Engineer: The target is an FeS cluster biogenesis domain-containing protein from Eubacteriales: MLKVDIAPEAARYIQSKGGEIIIFRGTLSGCCGGTLPSPDMELGHPRRPLDNYSVENRTGITLYIDNELSAYNGRAEVTLGKNLWWSSLSFKYYED

The starting binder is a nanobody, numbered sequentially along its chain: QVQLQESGGGLVQAGGSLRLSCAASGSTFGTNAMGWYRQAPGKEREFVAAIEWDGELYYADSVKGRFTISRDNAKNTVYLQMNSLKPEDTAVYYCAVVLGVINPRFYWGQGTQVTVSS

In silico complex, binder last:
Amino acid sequence: MLKVDIAPEAARYIQSKGGEIIIFRGTLSGCCGGTLPSPDMELGHPRRPLDNYSVENRTGITLYIDNELSAYNGRAEVTLGKNLWWSSLSFKYYED
Amino acid sequence: QVQLQESGGGLVQAGGSLRLSCAASGSTFGTNAMGWYRQAPGKEREFVAAIEWDGELYYADSVKGRFTISRDNAKNTVYLQMNSLKPEDTAVYYCAVVLGVINPRFYWGQGTQVTVSS
């Protein structure tokens, strides 16, 4: 089962943006010019029916994990990066 | 489409004050980082002041104590109060907003001229 850790600053930021986060099967640019399937994230409410997701509730956050990710057993980290005077979310997936 | 409109620039004598406004349209920016940059003739655009998503304030050392940034979320507007103006503050002042949570992008206004005479 994919484990999603949201850093405290990132959680406050997500809450300020509506409090809904989707974890889905995306792609990551790999070495040698290719792309690889990897868990990824976006903010917002799912457009697909909710039975496609495992829904987790955290304080002020609803986390929608796409059931396509059932084969993933690693850990995902959501952190908030700071760039001089603005911030952005970072999502990283680590295999077991 | 994101649009930013600056106003409040003009000519002022050294020691004077001006208040710049930047009204945003096309999106609601209440939790977006917004800020001010300036560009003097022959120089690169430089950071002046910003306000973060959580209200934290940032100032360039050259303006700290003289300039104050603020935001009115109901009006979707950011302000720059400029006091104790110096000839070195003469520049075109640009408003900026940062949009996007994962891949942020900058959106810039057209700029407003501030001229400080001695």

What does the site look like?

Analyst: Every structure and binding outcome here comes from computation, not experiment. The target presents helix residues R12, Y13, S16 and K17, strand residues including M41, L43, K82 and W86 through L89, and a loop carrying W85. The nanobody surrounds W85 and W86 with framework and CDR side chains, while its W53 lies against the helix.

Engineer: Each trial mutates the parent sequence, meaning the best design so far. What does E52P/V101L do?

Analyst: Predicted binding is reduced. In CDR2, E52 hydrogen-bonds to the backbone and side chain of target S87, which proline cannot do. In CDR3, L101 keeps valine's backbone bond to target L89 and its contact with L43, but leaves Y13 and K17. The pose also shifts, and neither mutation can be blamed alone.

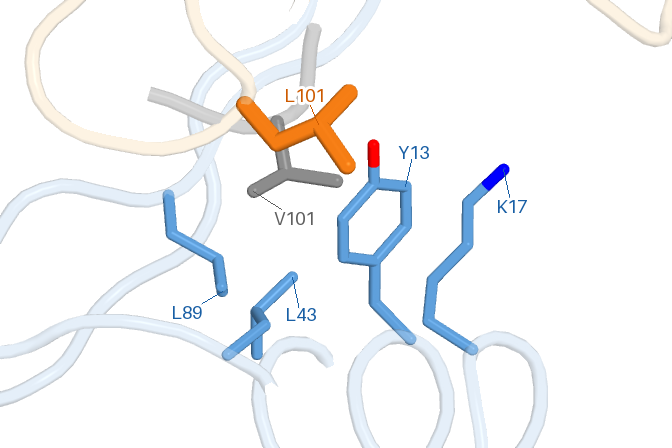
V101L beside target Y13, K17, L43 and L89, with the old side chain gray, the new one orange and target residues blue. Throughout, dashed lines are the polar contacts of just the one model drawn; the text follows the consensus of the predictions, so the two can differ.

Engineer: And M34V?

Analyst: It is predicted to be beneficial, so V34 joins the parent sequence. This CDR1 residue only grazes target W85 before and after, so the contacts don't explain the gain.

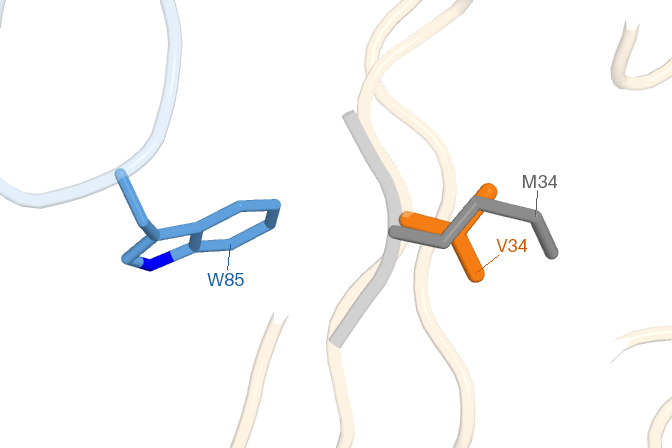
M34V near target W85.

Engineer: What about W53Y?

Analyst: That is predicted to be deleterious. The CDR2 tryptophan spans target R12, Y13, S16 and L80, whereas tyrosine reaches only Y13 and S16. The smaller ring probably covers too little of this surface.

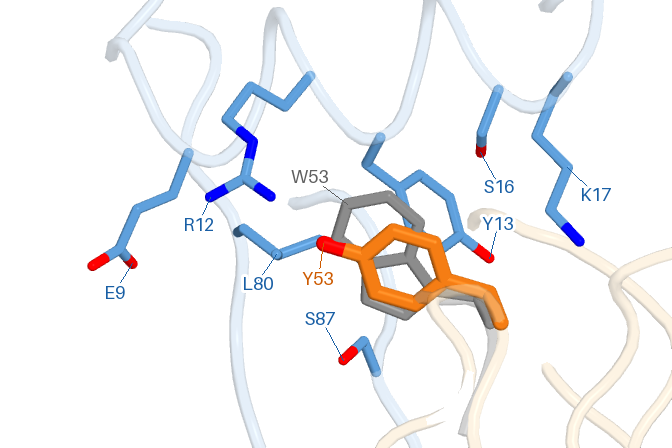
W53Y with target R12, Y13, S16 and L80.

Engineer: How does T31G/N32E fare?

Analyst: Predicted binding is reduced. In CDR1, E32 gains a salt bridge to target K17, but glycine lacks the hydroxyl that T31 offers the same lysine, leaving only its backbone bond. Binder W53 also loses target L80. The new charge pair apparently doesn't offset the losses.

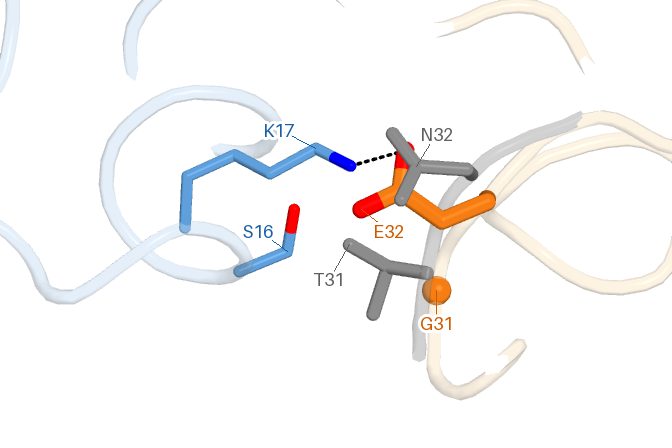
T31G/N32E beside target S16 and K17.

Engineer: What happens with A50D/Y58M?

Analyst: The pair is predicted to be very harmful, and the complex cannot be modelled reliably. Both CDR2 residues touch target W85 in the parent sequence, and Y58 hydrogen-bonds to K82. Aspartate would press a charge against the tryptophan, and methionine lacks the hydroxyl; either could be responsible.

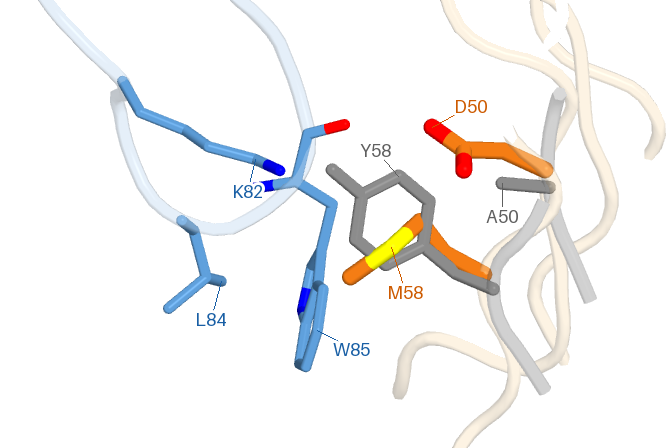
A50D/Y58M around target K82, L84 and W85.

Engineer: And E52D?

Analyst: Predicted binding is sharply reduced, with no dependable placement of the nanobody. Aspartate keeps the charge but is a carbon shorter, so I infer that glutamate's reach matters for lying along target W85 and W86 while bonding to S87.

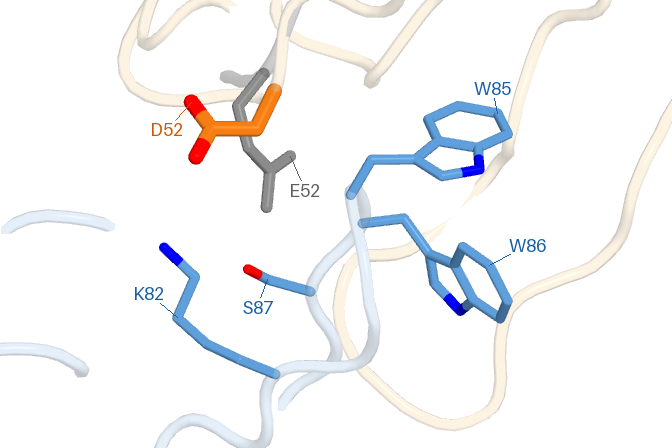
E52D, overlaid on the parent sequence's pose, with target W85, W86 and S87.

Engineer: What about N32Q/E52L/W53L/V101Y?

Analyst: The set is predicted to be strongly deleterious. The pose is uncertain, so I can only reason from the old contacts. L52 cannot make glutamate's bonds to target S87, L53 offers the helix less surface, and Y101 puts a large ring where valine fits between Y13 and L43. N32 had little contact to lose.

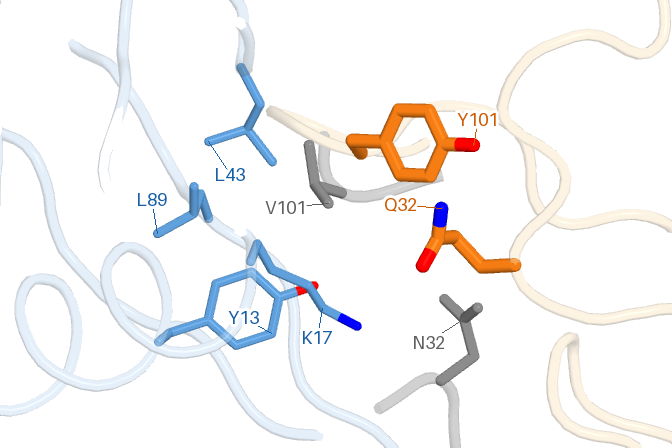
N32Q and V101Y with target Y13, K17, L43 and L89.

Engineer: How about T31I/G35M/Y58M/F106V?

Analyst: Predicted binding is greatly reduced, and no trustworthy pose emerges. The mutations remove the hydroxyls that bond to target K17 and K82, add bulk at G35 beside target W85, and take away the CDR3 ring that rests against W85 and W86. Their effects can't be separated.

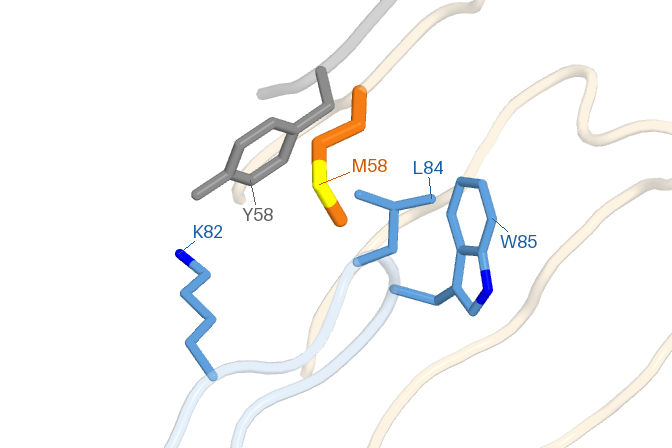
Y58M with target K82, L84 and W85.

Engineer: What does T31H/W53Y give?

Analyst: It is predicted to be very harmful. Y53 again gives up target R12 and L80, while H31 retains only the backbone bond to K17. The drop exceeds that of W53Y alone, suggesting that histidine adds a cost, perhaps through the lost side-chain bond.

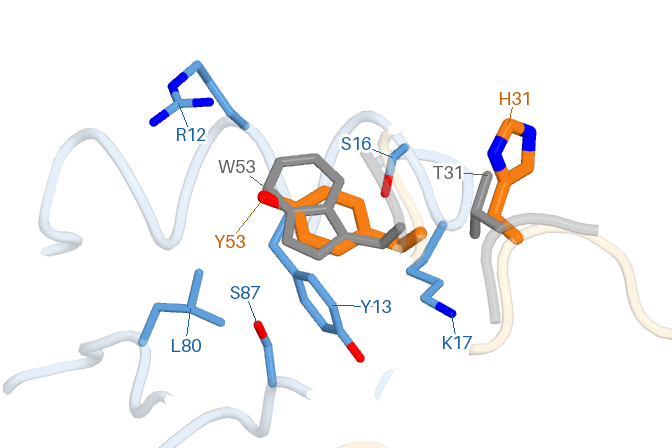
T31H/W53Y against target R12, Y13, S16, K17 and L80.

Engineer: And A33S/G35K?

Analyst: Predicted binding is heavily reduced, leaving the binding mode unclear. In CDR1, A33 sits against target W85 and W86, and G35 just brushes W85. A hydroxyl and a long, charged side chain plausibly suit that aromatic neighborhood poorly.

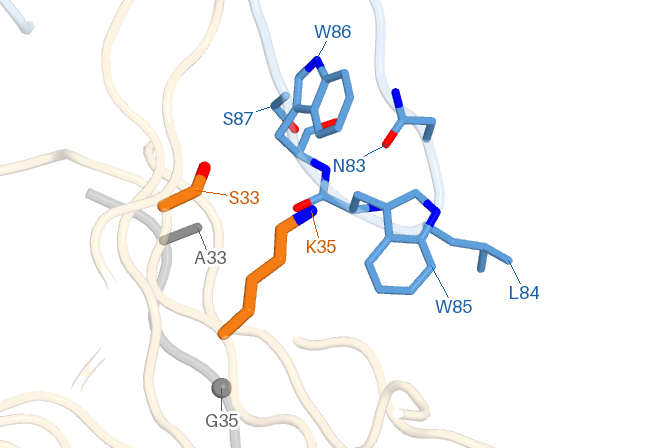
A33S/G35K near target L84, W85 and W86.

Engineer: What about W53Y/I102D?

Analyst: This is predicted to be strongly deleterious, more so than W53Y alone, and the model finds no convincing pose. In CDR3, I102 makes a hydrophobic contact with target M41. Aspartate would probably forfeit that and bring a negative charge near target E42.

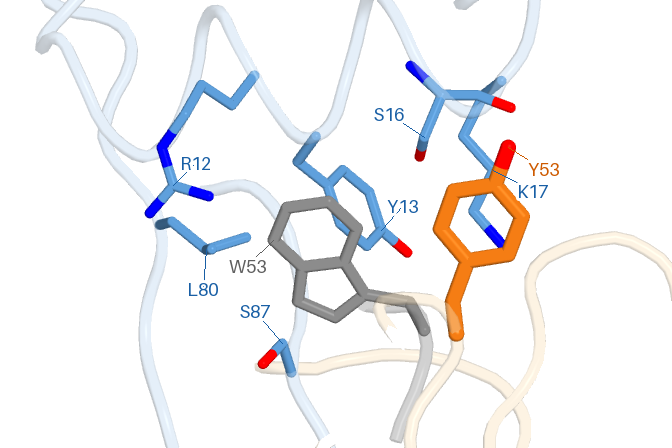
W53Y, overlaid on the parent sequence's pose, with target R12, Y13, S16 and L80.

Engineer: How does V34A/G35Y/Y58W/P104F do?

Analyst: Predicted binding is much reduced, with no reliable geometry to inspect. Binder positions 34, 35 and 58 border target W85, and P104 in CDR3 fits against W86 and S88. The larger rings may crowd these spaces, and Y58 loses its hydroxyl, but no single cause stands out.

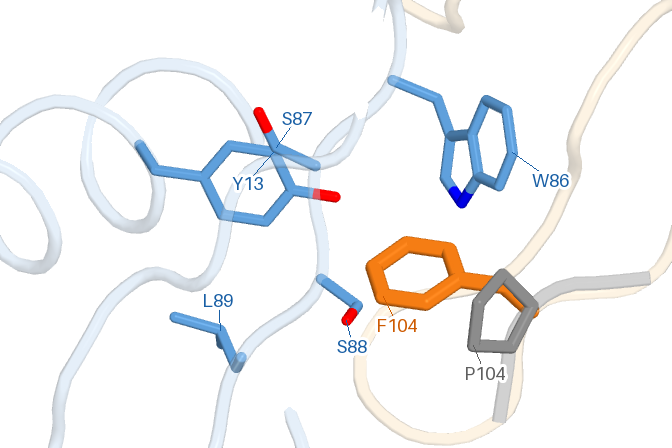
P104F, overlaid on the parent sequence's pose, with target W86, S87 and S88.

Engineer: And E52I/V98I/I102N/F106W?

Analyst: Together they are predicted to be highly harmful, and the interface can't be placed with confidence. I52 cannot reproduce the bonds to target S87, N102 puts a polar group by M41, and I98 and W106 add bulk against W85 and W86. Any could contribute.

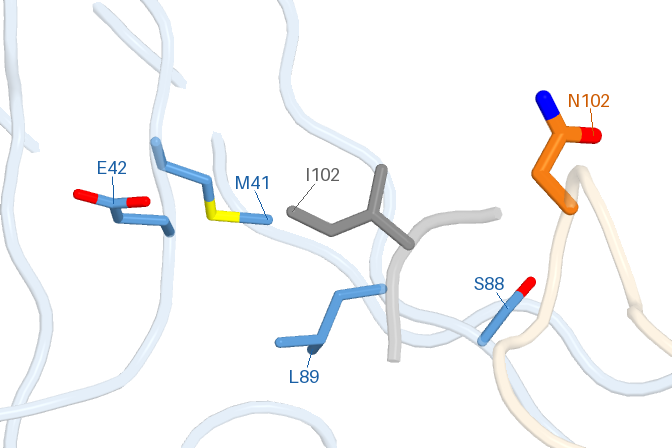
I102N, overlaid on the parent sequence's pose, with target M41, E42 and L89.

Engineer: What of T31K/G35I/Y58L/A96P?

Analyst: Predicted binding is drastically reduced, and the pose is unresolved. K31 would face the like-charged target K17, L58 cannot hydrogen-bond to K82, and I35 may crowd W85. A96, at the base of CDR3, hardly meets W85, but proline could distort the backbone there.

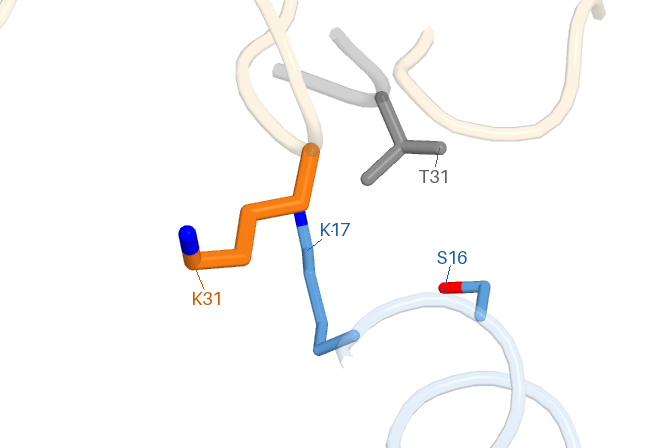
T31K, overlaid on the parent sequence's pose, with target S16 and K17.

Engineer: What happens with V101A/I102F?

Analyst: The pair is predicted to be helpful, and both mutations enter the parent sequence. A101 gives up side-chain contact with target K17 and L89 but keeps Y13, L43 and the backbone bond to L89. F102 extends from M41 to E42 and L89. Plausibly the small residue preserves the backbone pairing while the ring covers more strand surface, though neither is tested alone.

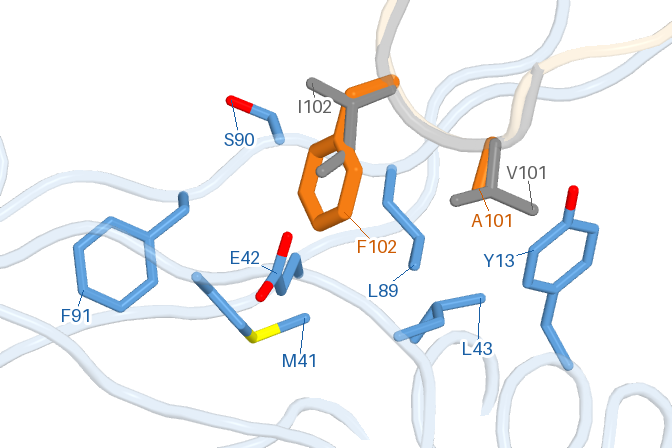
V101A/I102F with target Y13, M41, E42, L43 and L89.

Engineer: And N32E/A33P?

Analyst: Predicted binding is essentially unchanged, so the parent sequence stays. N32 by now hydrogen-bonds to target K17. E32 makes that a salt bridge, but binder T31 loses its backbone bond to the lysine, which may cancel the gain. P33 keeps alanine's contacts with target W85 and W86.

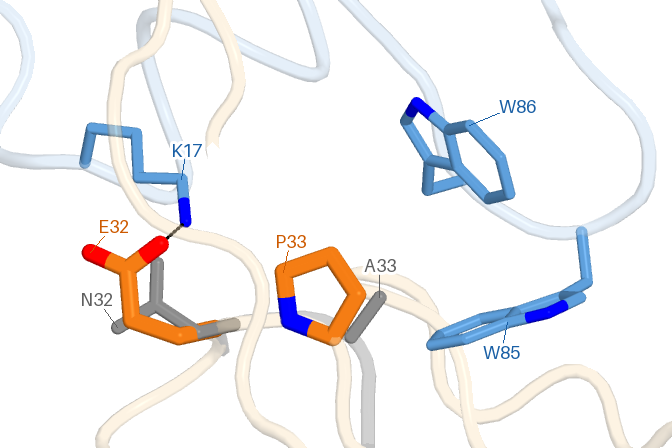
N32E/A33P with target K17, W85 and W86.

Engineer: What about A33P alone?

Analyst: It is predicted to be neutral and isn't kept. Proline touches target W85 and W86 as alanine does, so either compact, nonpolar residue seems to fit.

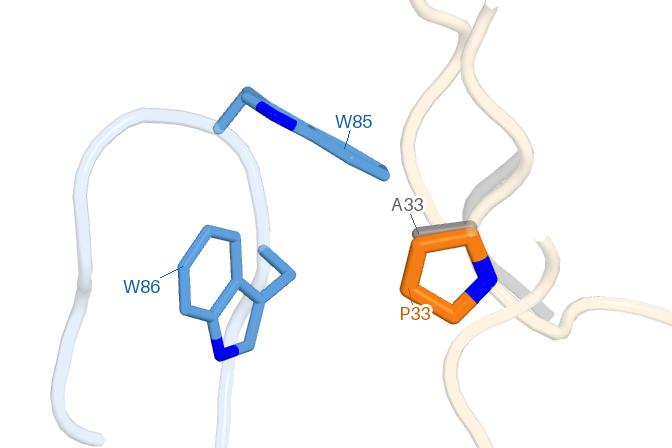
A33P against target W85 and W86.

Engineer: How does F29L/N32E/A33P/V98L fare?

Analyst: Predicted binding is improved, and all four carry forward. E32 forms its salt bridge with target K17, P33 touches only W85, and L98 in CDR3 meets W85 and W86 as valine did. Position 29 has no consistent target contact. Binder T31 loses its backbone bond, and Y37 and E52 lose packing against W85.

Since N32E/A33P was neutral, the gain probably involves F29L or V98L. Leucine might fill the space by the tryptophans better, but the contacts don't settle it.

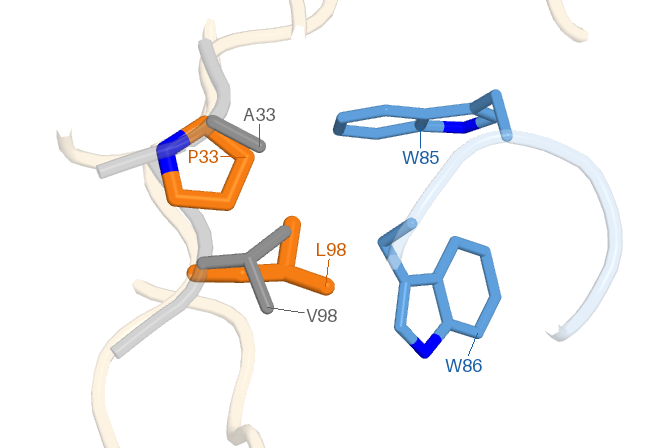
A33P and V98L against target W85 and W86.

Engineer: And E52Q/P104Q?

Analyst: That is predicted to be strongly deleterious, despite new hydrogen bonds. Q52 still bonds to target S87 but trades that residue's backbone for the backbone of W85. Q104 bonds to S87 and S88 yet leaves W86. Meanwhile, binder L98 loses W85, and A101 loses Y13 and its backbone bond to L89. The new polar contacts seem to come at the expense of CDR3's fit.

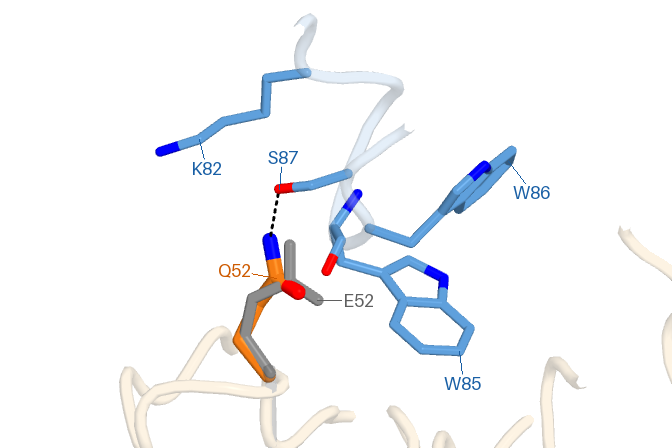
E52Q with target K82, W85, W86 and S87.

Engineer: Which design is best overall?

Analyst: The one carrying F29L/N32E/A33P/M34V/V98L/V101A/I102F. Its predicted binding is greatly improved over the start, and its interface is modelled with confidence: QVQLQESGGGLVQAGGSLRLSCAASGSTLGTEPVGWYRQAPGKEREFVAAIEWDGELYYADSVKGRFTISRDNAKNTVYLQMNSLKPEDTAVYYCAVLLGAFNPRFYWGQGTQVTVSS

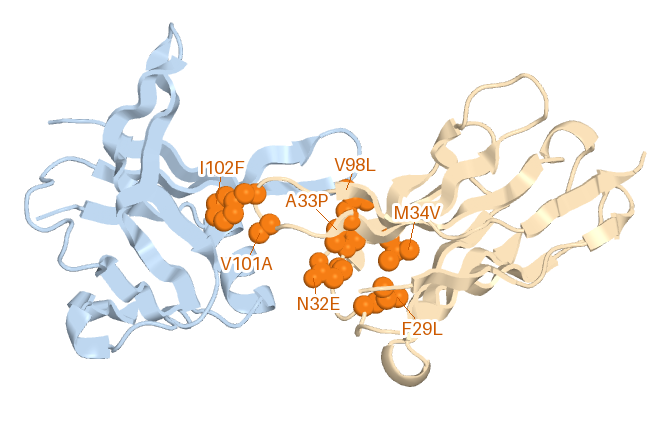
The final complex, with the target pale blue, the binder pale orange and side chains that differ from the start as orange spheres.

Engineer: So what does this target want from a binder?

Analyst: The predictions favor a close-fitting, largely nonpolar pocket for target W85 and W86, built from binder P33, F47, A50, Y58, L98, P104 and F106. Framework Y37 adds a hydrogen bond to W85, and Y58 one to K82. They favor glutamate at 52 for bonding to target S87, and tryptophan at 53 for covering the helix and L80. In CDR3, they favor a small residue at 101, backbone-paired with target L89, beside an aromatic at 102 over M41. Target K17 accepts a salt bridge from E32, though that shows no clear gain of its own.

They argue against shortening E52, shrinking W53 or putting an acid at 102. Replacing T31 or Y58, enlarging G35 and adding charge beside the target's tryptophans also look risky, although that evidence comes only from combined mutations. Binder D54 remains near the like-charged target E9, a possible repulsion that no trial tests.